# Mutants of a minibinder against a Rhodococcus S4 domain protein

The target is an RNA-binding S4 domain-containing protein from Rhodococcus.

Target sequence: MEALVRDSLFGFLQESGLAGSGGEAAALLMEGLVRVDHRRVRSPRTPLRVGDVVSVAGTRSMAVFGVSPGGVRPVL

Starting binder: SVDELFEEIVRRMARAMREVAREPRPLSRREIEEIARRHLERAIGAFEELARRGYRVRITIRVGEPPYVNSGGRVVRFFVALLEPIPA

This is the structural model for those sequences.
């Protein structure tokens, strides 16, 4: 339900819009086109930290991962 | 280069996001935008040089819908920046 990609690259690619689907996100990773802080990464489970910059080679779109102070009990 | 200027702007966005994440209370979208604006003002020269070279940066804030889960129960947010040519 809530296990949206908080600390992993695969879901972040989709949530940010850098990838239009899970299939596209997987393809981008397999092709070695995804970078985190300008470092190529291939693992969909790459953890993200606040301020990490994710980009896709060949595009001029970059997404900055982060969090904001949250609701106290959004899901139980 | 154009890409280096864009990356400077994105580094400022990353700094803004780190400030957002340190706030002890929930922030509205407007408050997040204000933090981002303050950080991006420090890169105004990069925006101006990009414009001289025919480029602009479009920045949006993406807000995931509740409910959220990160390891600390915090809401996941994104800044997304797109470097694009200015139409002639």

All structures and binding outcomes here are predictions, with no affinity measurements behind them.

## The first helix, the pairing strand and a loop

The starting binder is the initial template for mutation. The first mutant has aspartate in place of Glu7, a helix residue touching target His38, and proline in place of Leu83, whose backbone pairs with target Arg60. Computed binding goes down sharply. The binder cannot be placed reliably on the target. Proline may distort the pairing strand, but the effects of the two mutations cannot be separated.

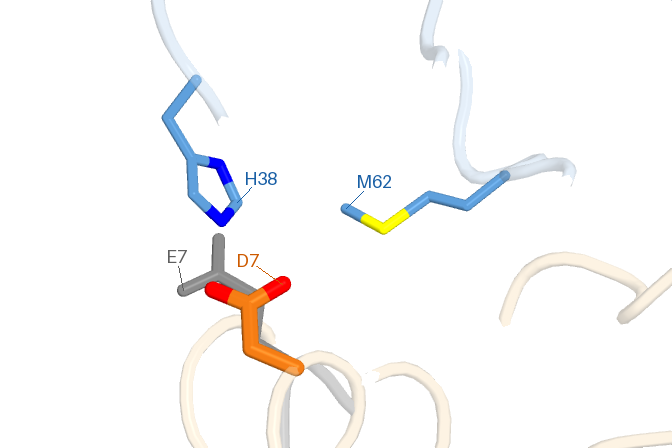
Aspartate (new, orange) in place of Glu7 (old, gray), overlaid on the template's pose, with target His38 and Met62 (blue). Each close-up shows one of several predicted models, with close polar atoms joined by dashes; the description keeps to bonds found in a majority of the models.

Glutamine in place of Glu23 alters a loop residue that grazes target Pro69. Computed binding is essentially unchanged, and the template stays. Gln23 rests against Pro69 and binder Ser71 hydrogen-bonds to target Asp7, perhaps offsetting a lost salt bridge between binder Asp3 and target Arg60.

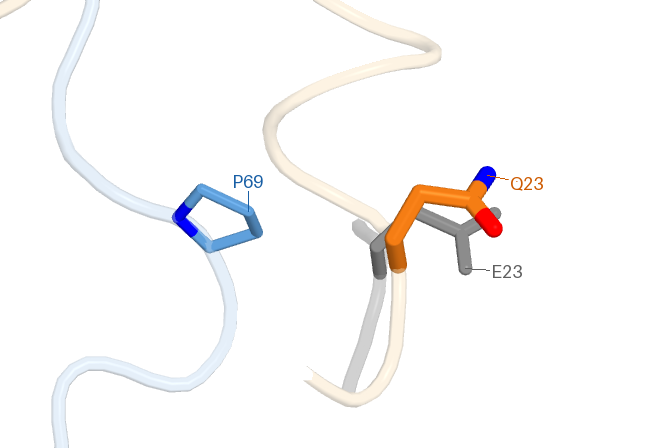
Glutamine in place of Glu23, with target Pro69.

Glutamate in place of Leu83 revisits the strand position paired with target Arg60. The mutant comes out level in the prediction and is set aside. Glu83 holds no stable contact, but the binder shifts, and new backbone bonds from its Leu27 and Arg74 to target Ser68 may compensate.

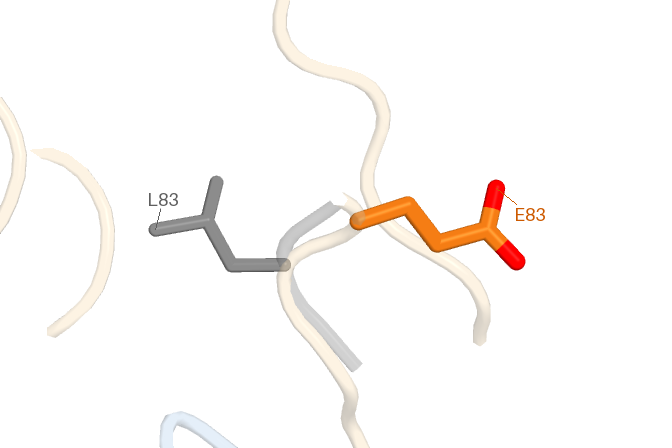
Glutamate in place of Leu83, with the template overlaid on the new pose and no target residue close enough to draw.

Glutamine in place of Glu7 removes the charge beside target His38. The mutation is computed to be favorable and enters the template. Gln7 now lies against target Met62, and the pose shifts: binder Val75 pairs with target Gly70 instead of Ser68, while the backbones of binder Leu27 and Glu65 bond to target Ser68 and Arg6, respectively. The gain may owe more to this new strand alignment than to the glutamine's own contact.

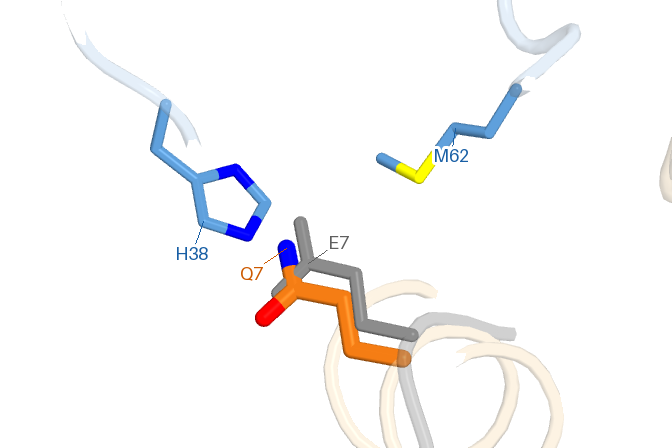
Glutamine in place of Glu7, with target His38 and Met62.

## The loops, the helix face and the start of the strand

The next mutant has arginine in place of Pro26, which touches target Pro69 and Gly70, and proline in place of Val75, which pairs with Gly70 and lies along target Gly70 to Arg73. Computed binding holds steady, and neither mutation is kept. Arg26 only brushes the target loop, and Pro75 retains contact with target Gly71 and Val72 without the backbone bond. The thinner contacts do not explain the tie.

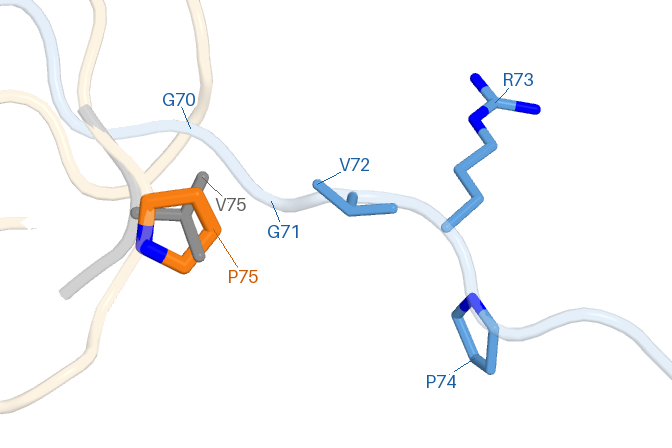
Proline in place of Val75, with target Gly70 to Pro74.

Tryptophan in place of Glu65, whose backbone bonds to target Arg6, comes with histidine in place of Pro67, which touches target Gly70. The pair is computed to be neutral and is not retained. Trp65 finds no lasting partner, while His67 meets target Val5, suggesting an even trade of peripheral contacts.

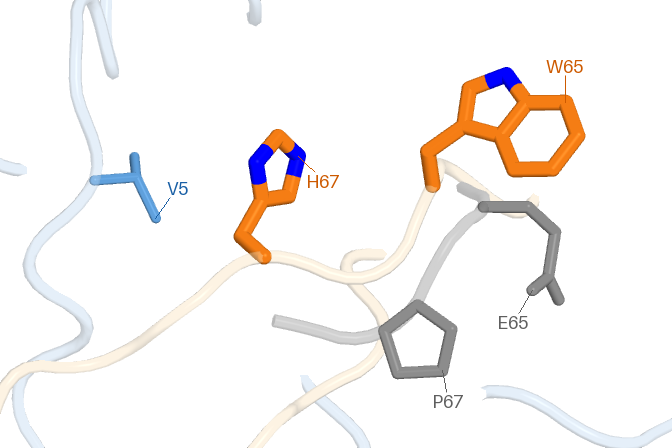
Histidine in place of Pro67 and tryptophan in place of Glu65, with target Val5 and the template overlaid on the new pose.

Arginine in place of Ala14, which sits against target Gly51, is combined with arginine in place of Pro26, beside target Pro69 and Gly70. This mutant comes out behind in the prediction. Arg14 forms a salt bridge with target Asp37 and bonds to the Gly51 backbone, but the binder moves, and its Val20 and Leu27 lose target Ser68. Since Arg26 appears in an earlier neutral mutant, bulk at position 14 is the likelier cause, though it is not tested alone.

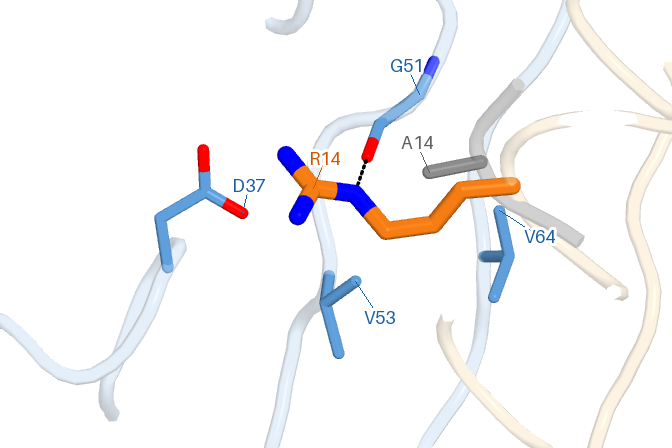
Arginine in place of Ala14, with target Asp37, Gly51, Val53 and Val64.

Phenylalanine in place of Val75 enlarges the residue paired with target Gly70. Computed binding goes down. Phe75 pairs with target Ser68, as in the starting alignment, and binder Leu27 loses its bond there. The slipped strand is a plausible cause.

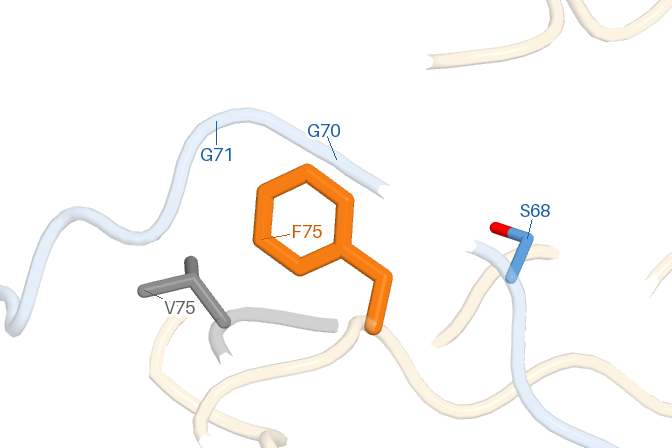
Phenylalanine in place of Val75, with target Ser68, Gly70 and Gly71 and the template overlaid on the new pose.

Leucine in place of Val10 lengthens a helix side chain lying against target Val53 and Met62. The mutation is computed to be unfavorable, so valine stays. Leu10 touches the same residues, so the contacts offer no explanation; it may simply fit the space less well.

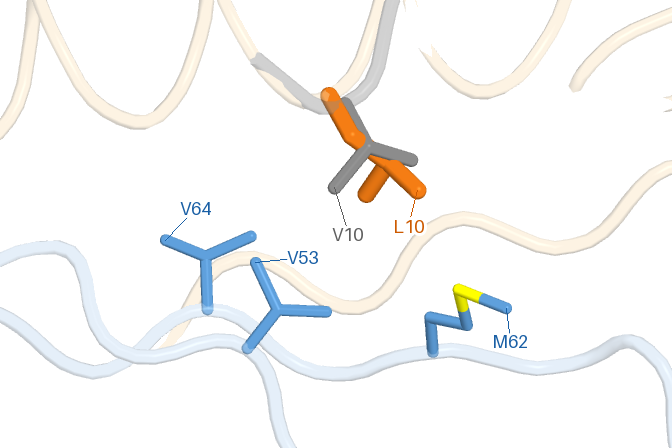
Leucine in place of Val10, with target Val53, Met62 and Val64.

## The ends and middle of the pairing strand

Leucine in place of Val75, on the target's Gly70 to Arg73 stretch, accompanies leucine in place of Pro85, which touches target Arg60. Computed binding goes up, and this mutant becomes the template. Leu75 keeps the valine's contacts, Leu85 adds a backbone bond with Arg60, and binder Phe6 regains contact with that arginine. Leucine has the amide hydrogen that proline lacks, which may extend the pairing, although neither mutation is tested alone.

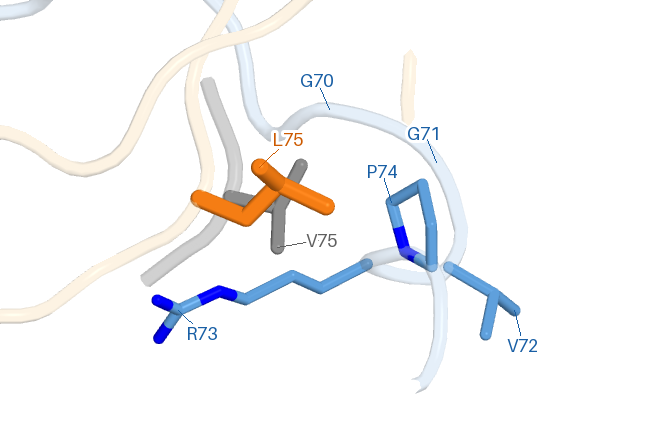
Leucine in place of Val75, with target Gly70 to Pro74.

Another mutant has proline in place of Phe78, which touches target Phe12, Glu15 and Phe65, and valine in place of Phe79, which pairs with target Gly66 and touches Val67 and Ser68. It comes out ahead in the prediction, and both mutations join the template. Pro78 contacts target Arg6 instead, while Val79 preserves its predecessor's contacts. Valine's preference for strands may help, but the contacts do not account for the gain, and neither mutation can be credited separately.

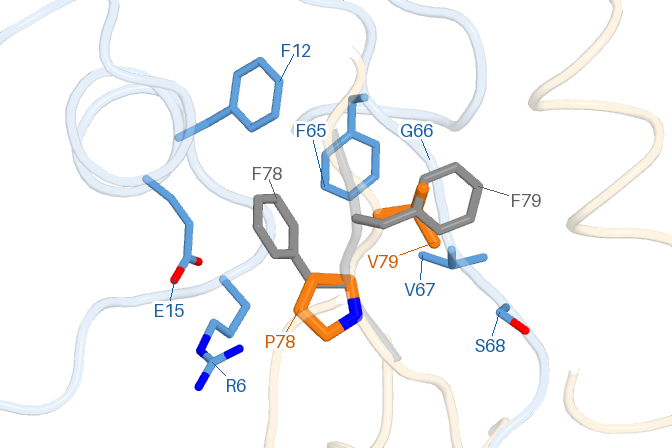
Valine in place of Phe79 and proline in place of Phe78, with target Arg6, Phe12, Glu15 and Phe65 to Ser68.

## Side chains along the helix and strand

Asparagine in place of Asp3, the salt-bridge partner of target Arg60, comes with threonine in place of Val10, against target Val53 and Met62. Computed binding hardly moves, and the template stands. Asn3 loses the bridge and only skims Met62, while Thr10 keeps the valine's partners. The bridge appears dispensable, and threonine may fit because, unlike leucine, it shares valine's shape.

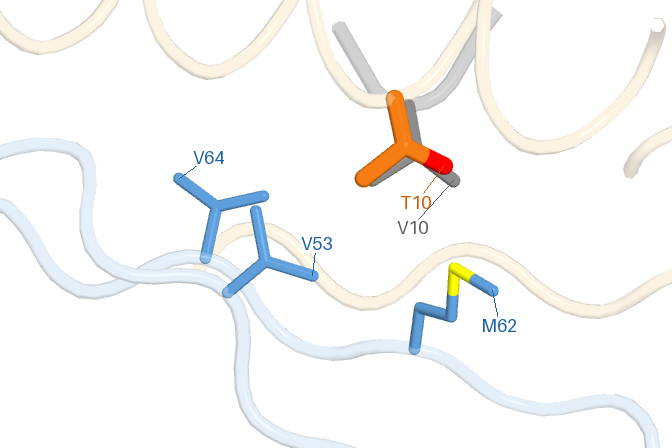
Threonine in place of Val10, with target Val53, Met62 and Val64.

Proline in place of Leu75 and phenylalanine in place of Arg77 alter residues paired with target Gly70 and Ser68, respectively. The prediction is a tie, and neither is adopted. Both backbone bonds persist, Phe77 reaches Gly70, and binder Pro78 loses target Arg6. The pairing probably matters more here than these side chains.

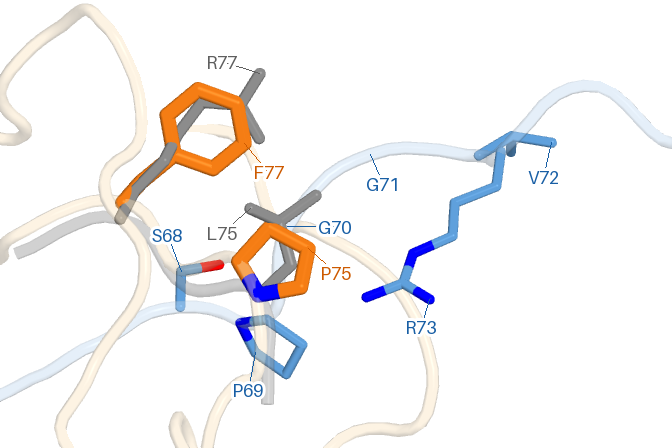
Phenylalanine in place of Arg77 and proline in place of Leu75, with target Ser68 to Arg73.

Lysine in place of Arg18, which leans on target Val50, is joined by glutamate in place of Arg25, which lightly contacts target Pro69. The pair is computed to be neutral and is dropped. Lys18 touches target Val50 and Gly51, presumably through a hydrocarbon stem like arginine's, and Glu25 remains at the fringe.

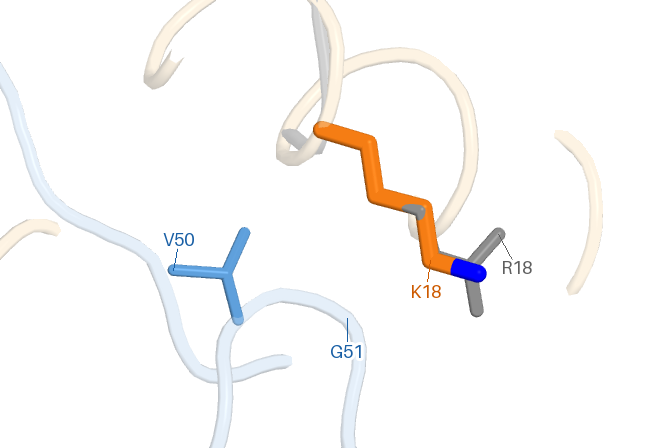
Lysine in place of Arg18, with target Val50 and Gly51.

Phenylalanine in place of Leu83 changes a residue now paired with target Met62. Computed binding stays level, and leucine remains. Phe83 keeps the backbone bond and also touches target Val64, which apparently adds little.

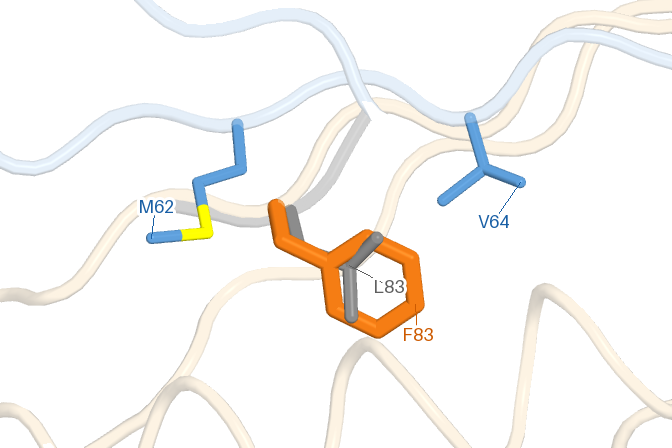
Phenylalanine in place of Leu83, with target Met62 and Val64.

Tyrosine in place of Leu75 puts a ring on the residue paired with target Gly70. The mutant comes out even in the prediction and is not carried forward. Tyr75 keeps that pairing and stretches along target Gly70 to Pro74. Ring size alone therefore seems not to explain the phenylalanine result in the earlier template; keeping the strand aligned may matter more.

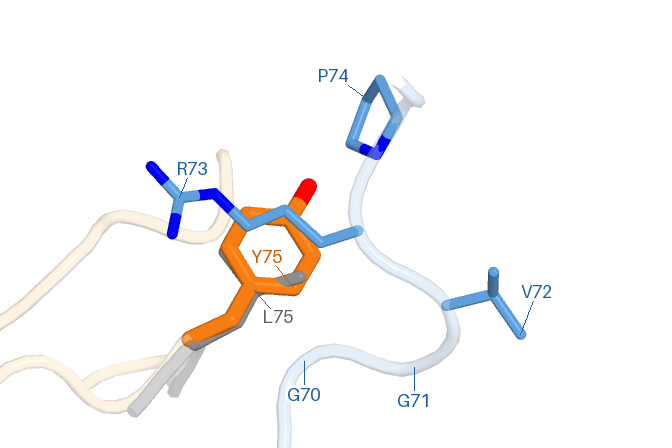
Tyrosine in place of Leu75, with target Gly70 to Pro74.

## The whole interface

The best design has glutamine in place of Glu7, leucine in place of Val75, proline in place of Phe78, valine in place of Phe79 and leucine in place of Pro85. It comes out far ahead of the starting binder in the prediction, with a confidently modelled interface.

Final binder: SVDELFQEIVRRMARAMREVAREPRPLSRREIEEIARRHLERAIGAFEELARRGYRVRITIRVGEPPYVNSGGRLVRPVVALLELIPA

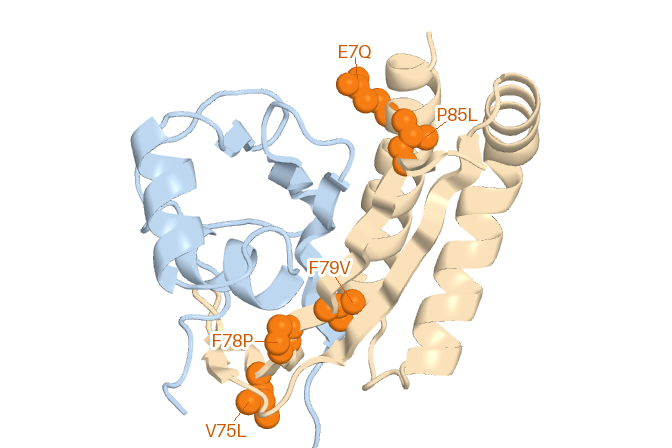
The final complex, with the target pale blue, the binder pale orange and side chains that differ from the start as orange spheres.

The predictions favor a long paired strand, with binder positions 75, 77, 79, 81, 83 and 85 bonding through the backbone to target Gly70, Ser68, Gly66, Val64, Met62 and Arg60, respectively. Leucine suits positions 75 and 85, and valine at 79 works alongside proline at 78. Aromatic rings at 75, 77 or 83 bring no computed gain.

On the binder helix, they favor neutral glutamine at 7, a compact beta-branched residue at 10 against target Val53 and Met62, and probably a small residue at 14 facing target Gly51. Binder Phe6, Met13 and Met17 add nonpolar cover over the target strand, though none is varied. The predictions argue against leucine at 10, mutations that restore the starting strand alignment and, less certainly, arginine at 14. The largest computed penalty comes from combining aspartate at 7 with proline at 83.